The starting design is a nanobody that sits against a helix and a neighbouring strand of its target, an acylphosphatase from a Gammaproteobacteria bacterium. All structures and binding effects described here are computed, and none has been measured. Residues are numbered sequentially along each chain, without an antibody numbering scheme.

Target sequence: MFHWRYIYSLGNNTYTLSLFIKKHIKVFGKVQGVGYRFWLQTFAIKYGVSGWVKNTTTGEVEALLVGEEEVITNLIEQCYMGPSESNVKYILVDNFKGNCEIKSFEILSTD

Starting nanobody: QVQLQESGGGLVQAGGSLRLSCAVSGSVSRVSSMGWYRQAPGKQREFVASIRSSGSTRYRDSVKGRFTISRDNAKNTVYLQMNSLKPEDTAVYYCNAFVYDRSEPGALGPYWGQGTQVTVSS

Backbone model:
Amino acid sequence: MFHWRYIYSLGNNTYTLSLFIKKHIKVFGKVQGVGYRFWLQTFAIKYGVSGWVKNTTTGEVEALLVGEEEVITNLIEQCYMGPSESNVKYILVDNFKGNCEIKSFEILSTD
Amino acid sequence: QVQLQESGGGLVQAGGSLRLSCAVSGSVSRVSSMGWYRQAPGKQREFVASIRSSGSTRYRDSVKGRFTISRDNAKNTVYLQMNSLKPEDTAVYYCNAFVYDRSEPGALGPYWGQGTQVTVSS
């Protein structure tokens, strides 16, 4: 997978400086009952993103995305595409302020 | 309302250059990625180039080495420098941006410009 990151050199060594971030998102539109959570889990695993995704009782898809900043930013923009049967209207994006040590990407039960 | 305004299109001879600009205005909190698409008569709209707020870029293979995308984050403006233009580059060029709308905190949405015509004559 192609990654965007900052790289700097110190002597003969090259170091990768990756910004690790946590984003909480809520996806609005025709997004439940269309395979959205599975679609997101598949892409999250492919890109090395941790966290979770679930449906809400009010019709949204809610997710926590944890990973490198460039990867998370790109994945959120890809969430506008979603699976073929979805129709995303907009996405709310917030910084997640809690602790998250999850190493996997899980589908959670509906609120 | 968020609006995108393109400029810089026109008629140019093959081998020539043009610089497109697109400014994002209105109720803007922050602009995420920005980019350019194009559509020639009778064809589907196709990706040309994109640039993230970090400066990371991505290009359609057929324009690599000829086109350069850049952005001015202070002006919320994206540019497309098009060099060594070919007749096959003739199209309407559309600006695209993912924008956080200030009127709805946290809401991210894609926006499109109306397009600018680029015509490359041989």
């Amino acid at each position: 997978m192609f990654h965007w990151r900052y790289i700097y050199s110190l002597g003969n060594n090259t170091y990768t400086l990756s910004l690790f971030i946590k984003k909480h998102i809520k996806v609005f539109g025709k997004v439940q009952g269309v395979g959205y959570r599975f679609w997101l889990q598949t892409f999250a695993i492919k890109y090395g993103v941790s966290g979770w995704v679930k449906n809400t009782t009010t019709g949204e898809v809610e997710a926590l995305l944890v990973g490198e900043e460039e990867v998370i930013t790109n994945l959120i923009e890809q969430c506008y595409m979603g699976p073929s049967e979805s129709n995303v209207k907009y996405i709310l994006v917030d910084n997640f302020k809690g602790n998250c040590e999850i190493k996997s990407f899980e589908i959670l039960s509906t609120d | 309302q968020v609006q995108l305004q393109e400029s810089g299109g026109g008629l140019v001879q093959a081998g020539g250059s043009l610089r497109l600009s697109c400014a994002v205005s209105g109720s803007v909190s922050r602009v995420s990625s920005m980019g350019w698409y194009r559509q020639a008569p009778g064809k589907q709209r196709e990706f040309v180039a994109s640039i993230r707020s970090s400066g990371s870029t991505r290009y359609r293979d057929s324009v690599k080495g000829r086109f350069t995308i850049s952005r001015d984050n202070a002006k919320n403006t994206v540019y497309l420098q098009m060099n060594s233009l070919k007749p096959e580059d003739t199209a309407v060029y559309y600006c695209n941006a993912f924008v956080y709308d200030r009127s709805e905190p946290g809401a991210l949405g894609p926006y499109w410009g109306q397009g600018t015509q680029v015509t490359v004559s041989s």

CDR1 and CDR2 face the polar side of the target helix. Binder S32 and S33 hydrogen-bond to target E77, and binder S54 to target E70. Binder R52 lies against target E70 and N74, forming a salt bridge with the first and a hydrogen bond with the second.

CDR3 spans helix and strand. Its F98 rests on target E77 and Y80, its P110 on Y80, and its Y100 on V93. Binder G106 and L108 pair backbone to backbone with target V93 and I91, respectively. Each variant is compared with the parent, the best design up to that point, and every change is in the binder.

S32G+A107S is predicted to be very harmful. In the parent, S32 in CDR1 bonds to target E77, while A107 in CDR3 only grazes target Y90, I91 and L92. The variant finds no reliable placement, so its contacts are unknown. Glycine removes a hydroxyl and serine adds one beside a largely nonpolar surface, and either could be costly.

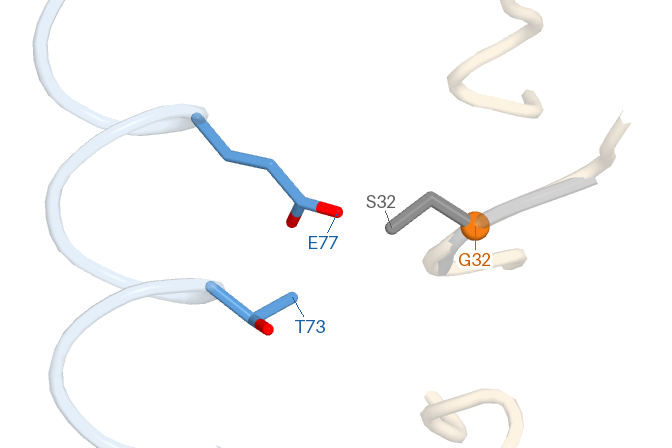
S32G is laid onto the parent's pose near target T73 and E77, with the old side chain gray, the new one orange and target residues blue. Throughout, dashed lines are the polar contacts of just the one model drawn; the discussion ignores those that don't recur across predictions.

For L108D+G109R, the predicted effect is strongly negative. Binder L108 pairs with the backbone of target I91, and G109 lightly touches target Y80, but the variant has no dependable binding mode. Aspartate can in principle make the same backbone bond, so the trouble may be a charge placed near hydrophobic residues, although the arginine's share cannot be separated here.

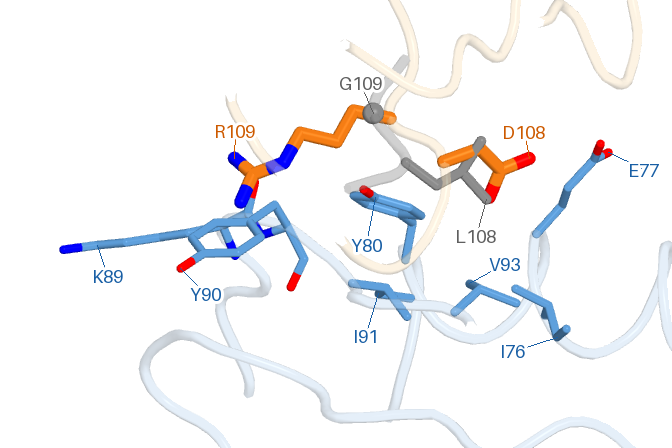
L108D+G109R is overlaid on the parent's pose, with target I76, Y80, I91 and V93 among the residues drawn.

G106D+L108G is predicted to be damaging. It alters both CDR3 residues that pair with the target strand, at V93 and I91, and the resulting complex is uncertain. Glycine at 108 gives up a hydrophobic side chain and loosens the loop, while aspartate at 106 brings a negative charge toward an already acidic site. Both are plausible penalties.

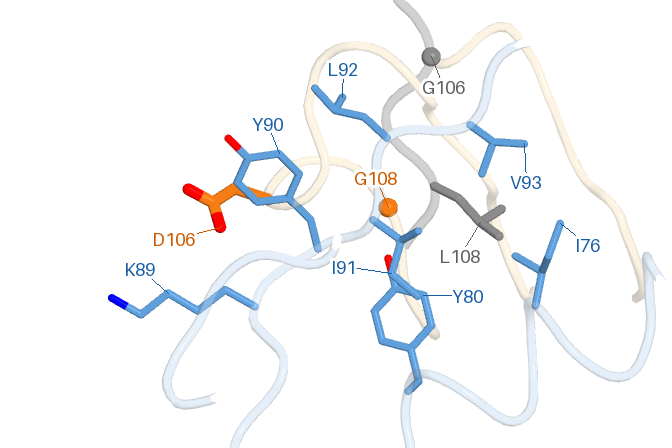
G106D+L108G is shown on the parent's pose beside target Y80 and the strand from K89 to V93.

With A107F+L108R, the predicted effect is negative by a wide margin. A large ring replaces the alanine that brushes target Y90 to L92, and a long cation replaces the leucine paired with target I91. No convincing arrangement emerges. Position 108 has now appeared as acid, glycine and base in unsuccessful variants, which suggests that the leucine side chain matters, though it never changes alone.

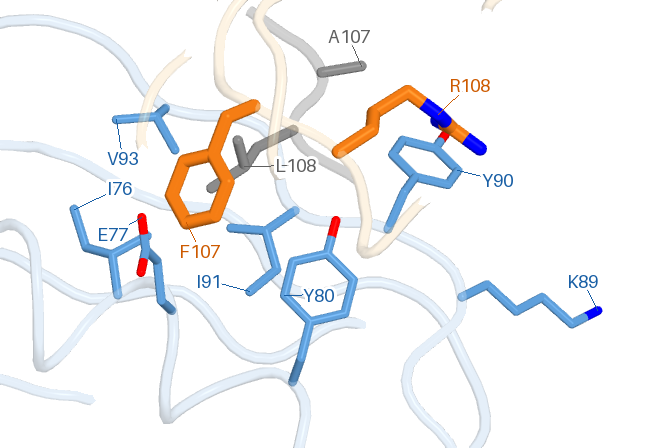
A107F+L108R is placed on the parent's pose near target Y80, Y90, I91 and V93.

S56I+F98S+Y100F is predicted to be severely damaging. In the parent, S56 in CDR2 only skims target E70, whereas F98 covers target E77 and Y80 and Y100 lies on target V93. The variant cannot be positioned with confidence. Losing the ring at 98 is the most drastic step chemically, since phenylalanine at 100 keeps its ring, but any of these changes may contribute.

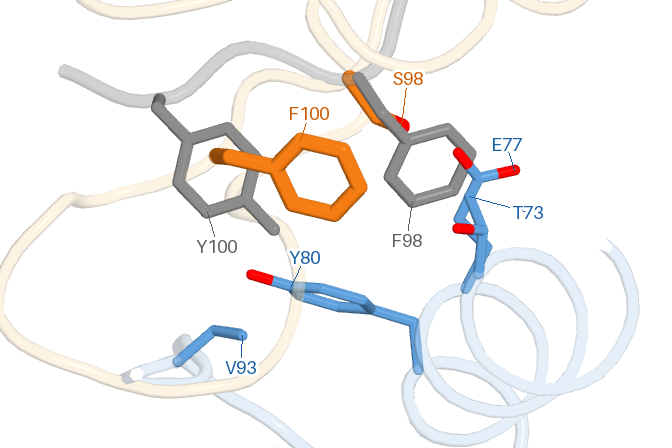
F98S and Y100F are superimposed on the parent's pose, with target T73, E77, Y80 and V93.

G106L+A107I is predicted to be highly harmful. Bulky aliphatic side chains replace the glycine bonded to target V93 and the alanine that grazes target Y90 to L92, and the model no longer settles on a trustworthy complex. One of them may disturb the loop shape needed for strand pairing, but this variant does not say which. The starting design is still the parent.

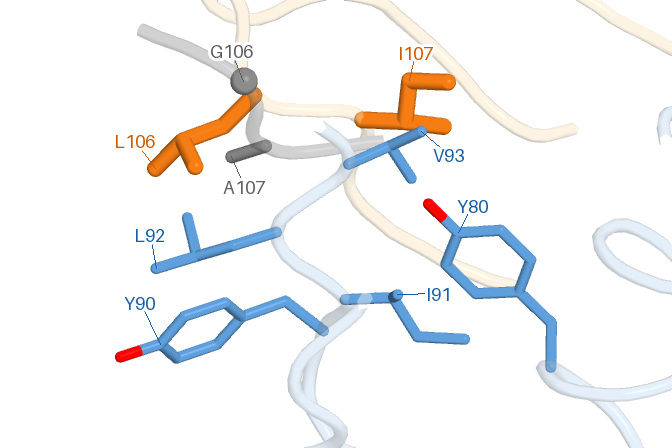
G106L+A107I is shown with target Y80, Y90, I91, L92 and V93.

S56R+A107I is predicted to be helpful. Both positions go from marginal contact to real packing, binder R56 against target E70 and binder I107 against target Y90 and L92. Arginine complements the acidic helix, and isoleucine is a good strand former that can cover nonpolar side chains. The credit cannot be divided, but the presence of I107 here suggests that G106L was the liability in the previous variant. Both changes are carried into the new parent.

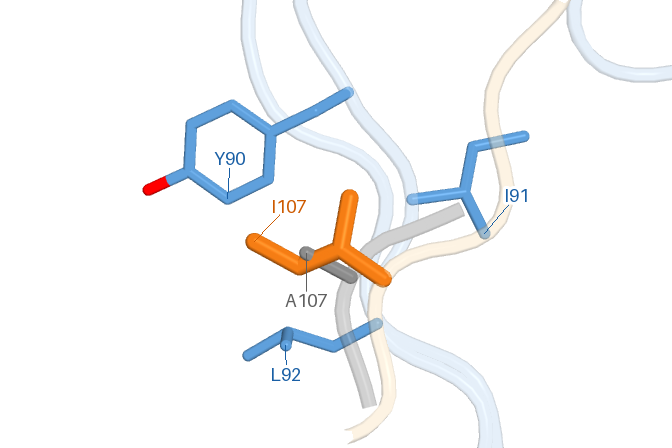
A107I is shown against target Y90, I91 and L92.

The predicted effect of F98A+Y100F is strongly negative. The parent's packing of F98 on target E77 and Y80, and of Y100 on target V93, gives way to an unresolved interface. Alanine would leave a gap over the helix. However, Y100F again accompanies the change at 98, so a role for the tyrosine hydroxyl remains possible.

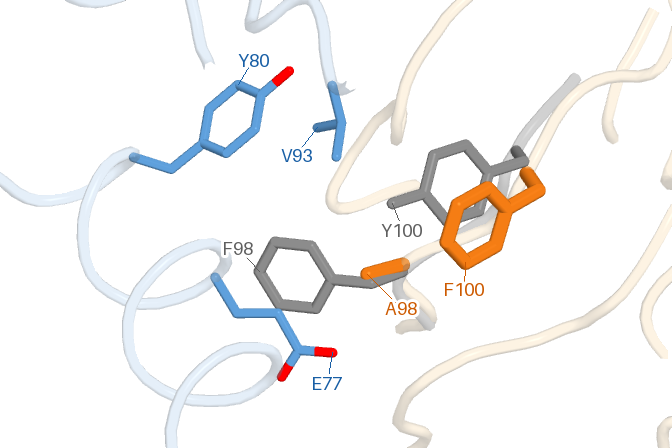
F98A+Y100F is laid onto the parent's pose next to target E77, Y80 and V93.

S32T+F98Y is predicted to be very damaging. Both original residues meet target E77, S32 through a hydrogen bond and F98 through packing that extends to target Y80. The variant adds only a methyl group and a hydroxyl, yet it has no credible placement. The fit around E77 may be too close for extra atoms at one or both positions.

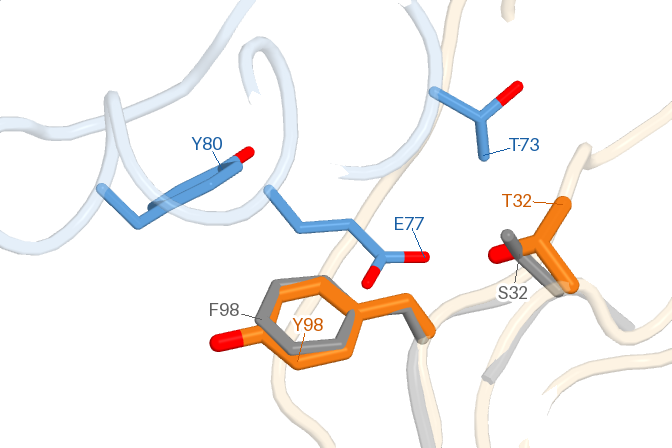
S32T+F98Y is overlaid on the parent's pose near target T73, E77 and Y80.

For R52D+P105L, the predicted effect is sharply negative. Binder R52 forms a salt bridge with target E70 and packs on N74, while P105 in CDR3 just reaches target L92. The variant's binding mode is undetermined. Charge reversal is the likeliest cause, since aspartate would face a glutamate, though removing the proline could also reshape CDR3.

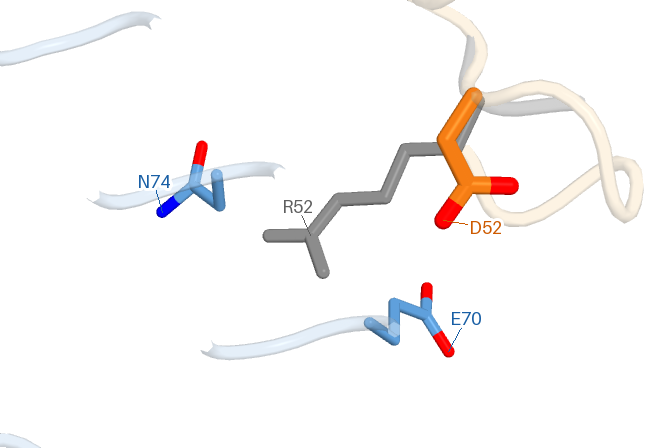
R52D is placed on the parent's pose opposite target E70 and N74.

S54R+F98V+Y100H is predicted to be extremely harmful. It replaces the serine bonded to target E70 along with the rings that rest on target E77, Y80 and V93, and no reliable complex results. Valine and histidine offer less nonpolar surface than the residues they replace. An added positive charge near E70 does not rescue the combination, and its own effect is unknown.

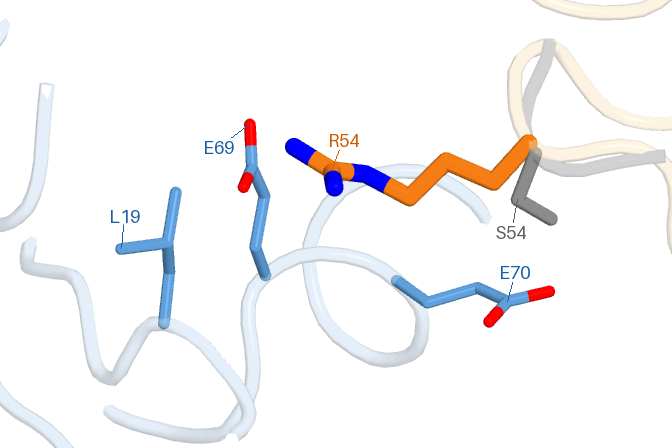
S54R is superimposed on the parent's pose near target L19, E69 and E70.

G106P+P110L is predicted to be highly advantageous. Binder P106 keeps the backbone bond to target V93, L110 takes over the packing on target Y80, and the unchanged P105 now packs on target D94. Proline has no amide hydrogen to donate, but its carbonyl can still accept a bond. Its rigid ring may hold the loop in a pairing shape, which aspartate or leucine would not enforce, while leucine at 110 may adapt better to the tyrosine ring. The contacts shift little for so large a gain, and neither change is isolated. This variant becomes the parent.

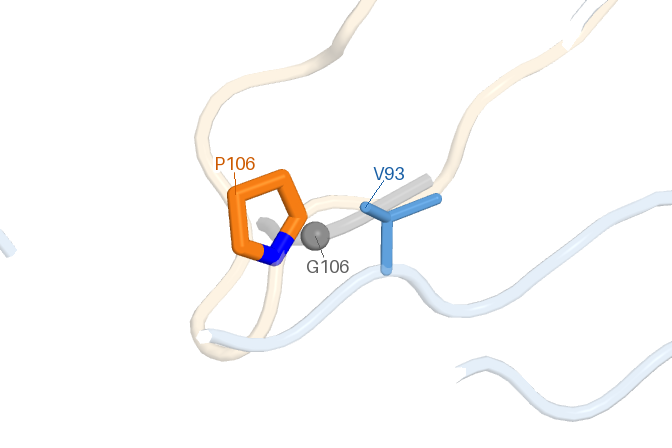
G106P is shown beside target V93.

P105R+P106Y is predicted to be harmful. Binder Y106 retains the backbone bond to target V93 and packs on target D94, but R105 makes no stable contact where the proline packed on D94. A nearby acid thus does not guarantee that an arginine finds a partner. Since the backbone bond survives, lost loop rigidity is a reasonable inference.

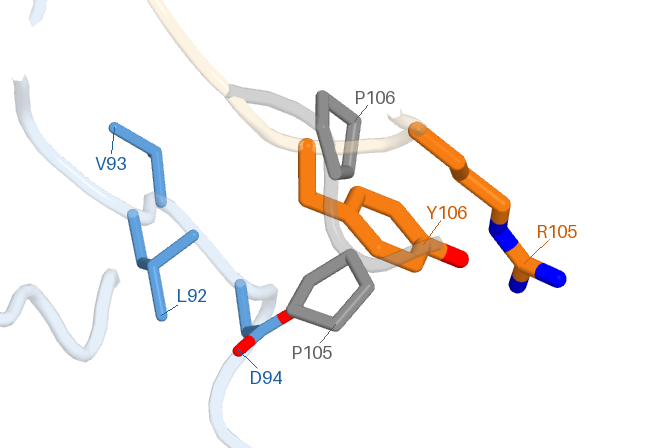
P105R+P106Y is shown with target L92, V93 and D94.

With F98S+L108Y, the predicted effect is heavily negative. In this parent, L108 both packs on target Y80 and bonds to it through its backbone, besides pairing with target I91, and F98 also lies against Y80 and E77. The variant cannot be docked convincingly. Shrinking one neighbour of Y80 while enlarging the other probably spoils a close fit.

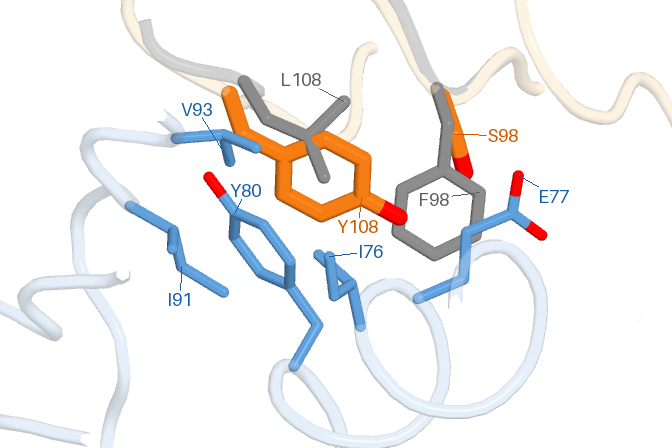
F98S+L108Y is laid onto the parent's pose among target I76, E77, Y80, I91 and V93.

V31I+D101E+G109R is predicted to be advantageous. Binder positions 31 and 101 have no lasting target contact before or after, and R109 trades the glycine's backbone bond to target Y80 for glancing contact with Y80, K89 and Y90. These local contacts do not explain the gain.

Elsewhere, binder R52 moves its packing from target N74 to T73 and adds a salt bridge to E77, R56 again shows packing on E70, and binder S33 loses its backbone bond to E77. Better charge pairing along the helix may be responsible. That R109 is accommodated here also points to L108D as the earlier problem, albeit in a different parent. All three changes are carried forward.

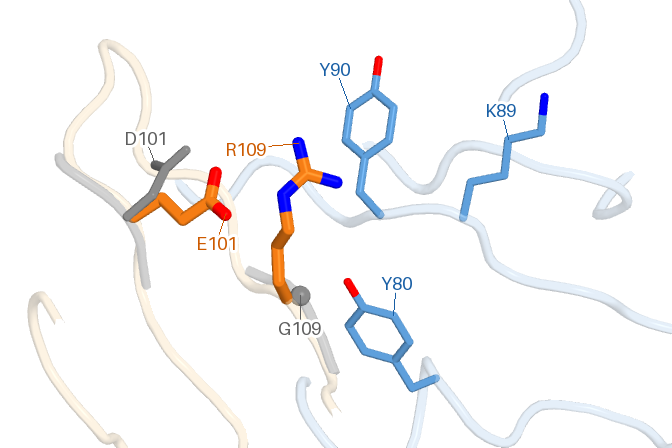
D101E and G109R are shown with target Y80, K89 and Y90.

R52Q+L110G is predicted to be damaging. Binder R52 forms salt bridges with target E70 and E77, whereas the neutral Q52 only brushes T73 and N74. G110 swaps side-chain packing on target Y80 for a backbone bond to it, and binder S32 loses its bond to E77. New packing appears, with binder Q44 on target S84, R45 on M81 and R109 on Y90, but it evidently does not compensate. Together with the R52D variant, this suggests that position 52 needs its positive charge.

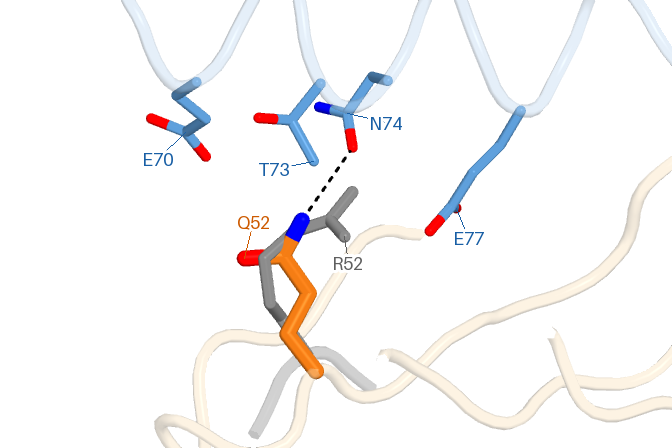
R52Q is shown with target E70, T73, N74 and E77.

The best design overall is the starting nanobody with V31I+S56R+D101E+G106P+A107I+G109R+P110L. It is predicted to be much better than the start, and its interface is modelled with confidence.

Final nanobody: QVQLQESGGGLVQAGGSLRLSCAVSGSVSRISSMGWYRQAPGKQREFVASIRSSGRTRYRDSVKGRFTISRDNAKNTVYLQMNSLKPEDTAVYYCNAFVYERSEPPILRLYWGQGTQVTVSS

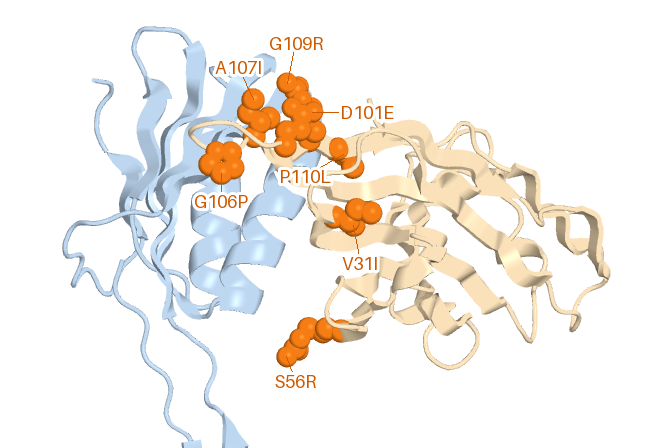
The whole final complex is shown with the target pale blue, the binder pale orange and side chains that differ from the start as orange spheres.

Against this target, the predictions favor positive charge and small hydrogen-bond donors along the acidic helix. Binder R52 bridges target E70 and E77, R56 adds a salt bridge to E70, and S32 and S33 bond to E77. At the margins, binder R58 packs on target N74 and framework Y37 on target M81.

Around target Y80, they favor closely fitted hydrophobic side chains: phenylalanine at binder position 98 and leucine at 108 and 110. Along the strand, they favor a stiff CDR3 that keeps its backbone pairing with target I91 and V93, with prolines at 105 and 106, isoleucine at 107 covering target Y90 and L92, and Y100 on target V93.

The predictions argue against removing or reversing the charge at binder position 52, replacing both prolines, and substituting S32, F98, Y100 or L108, even conservatively. Because every variant combines changes, these preferences are inferred from patterns, with the most repeated support for keeping F98 and L108.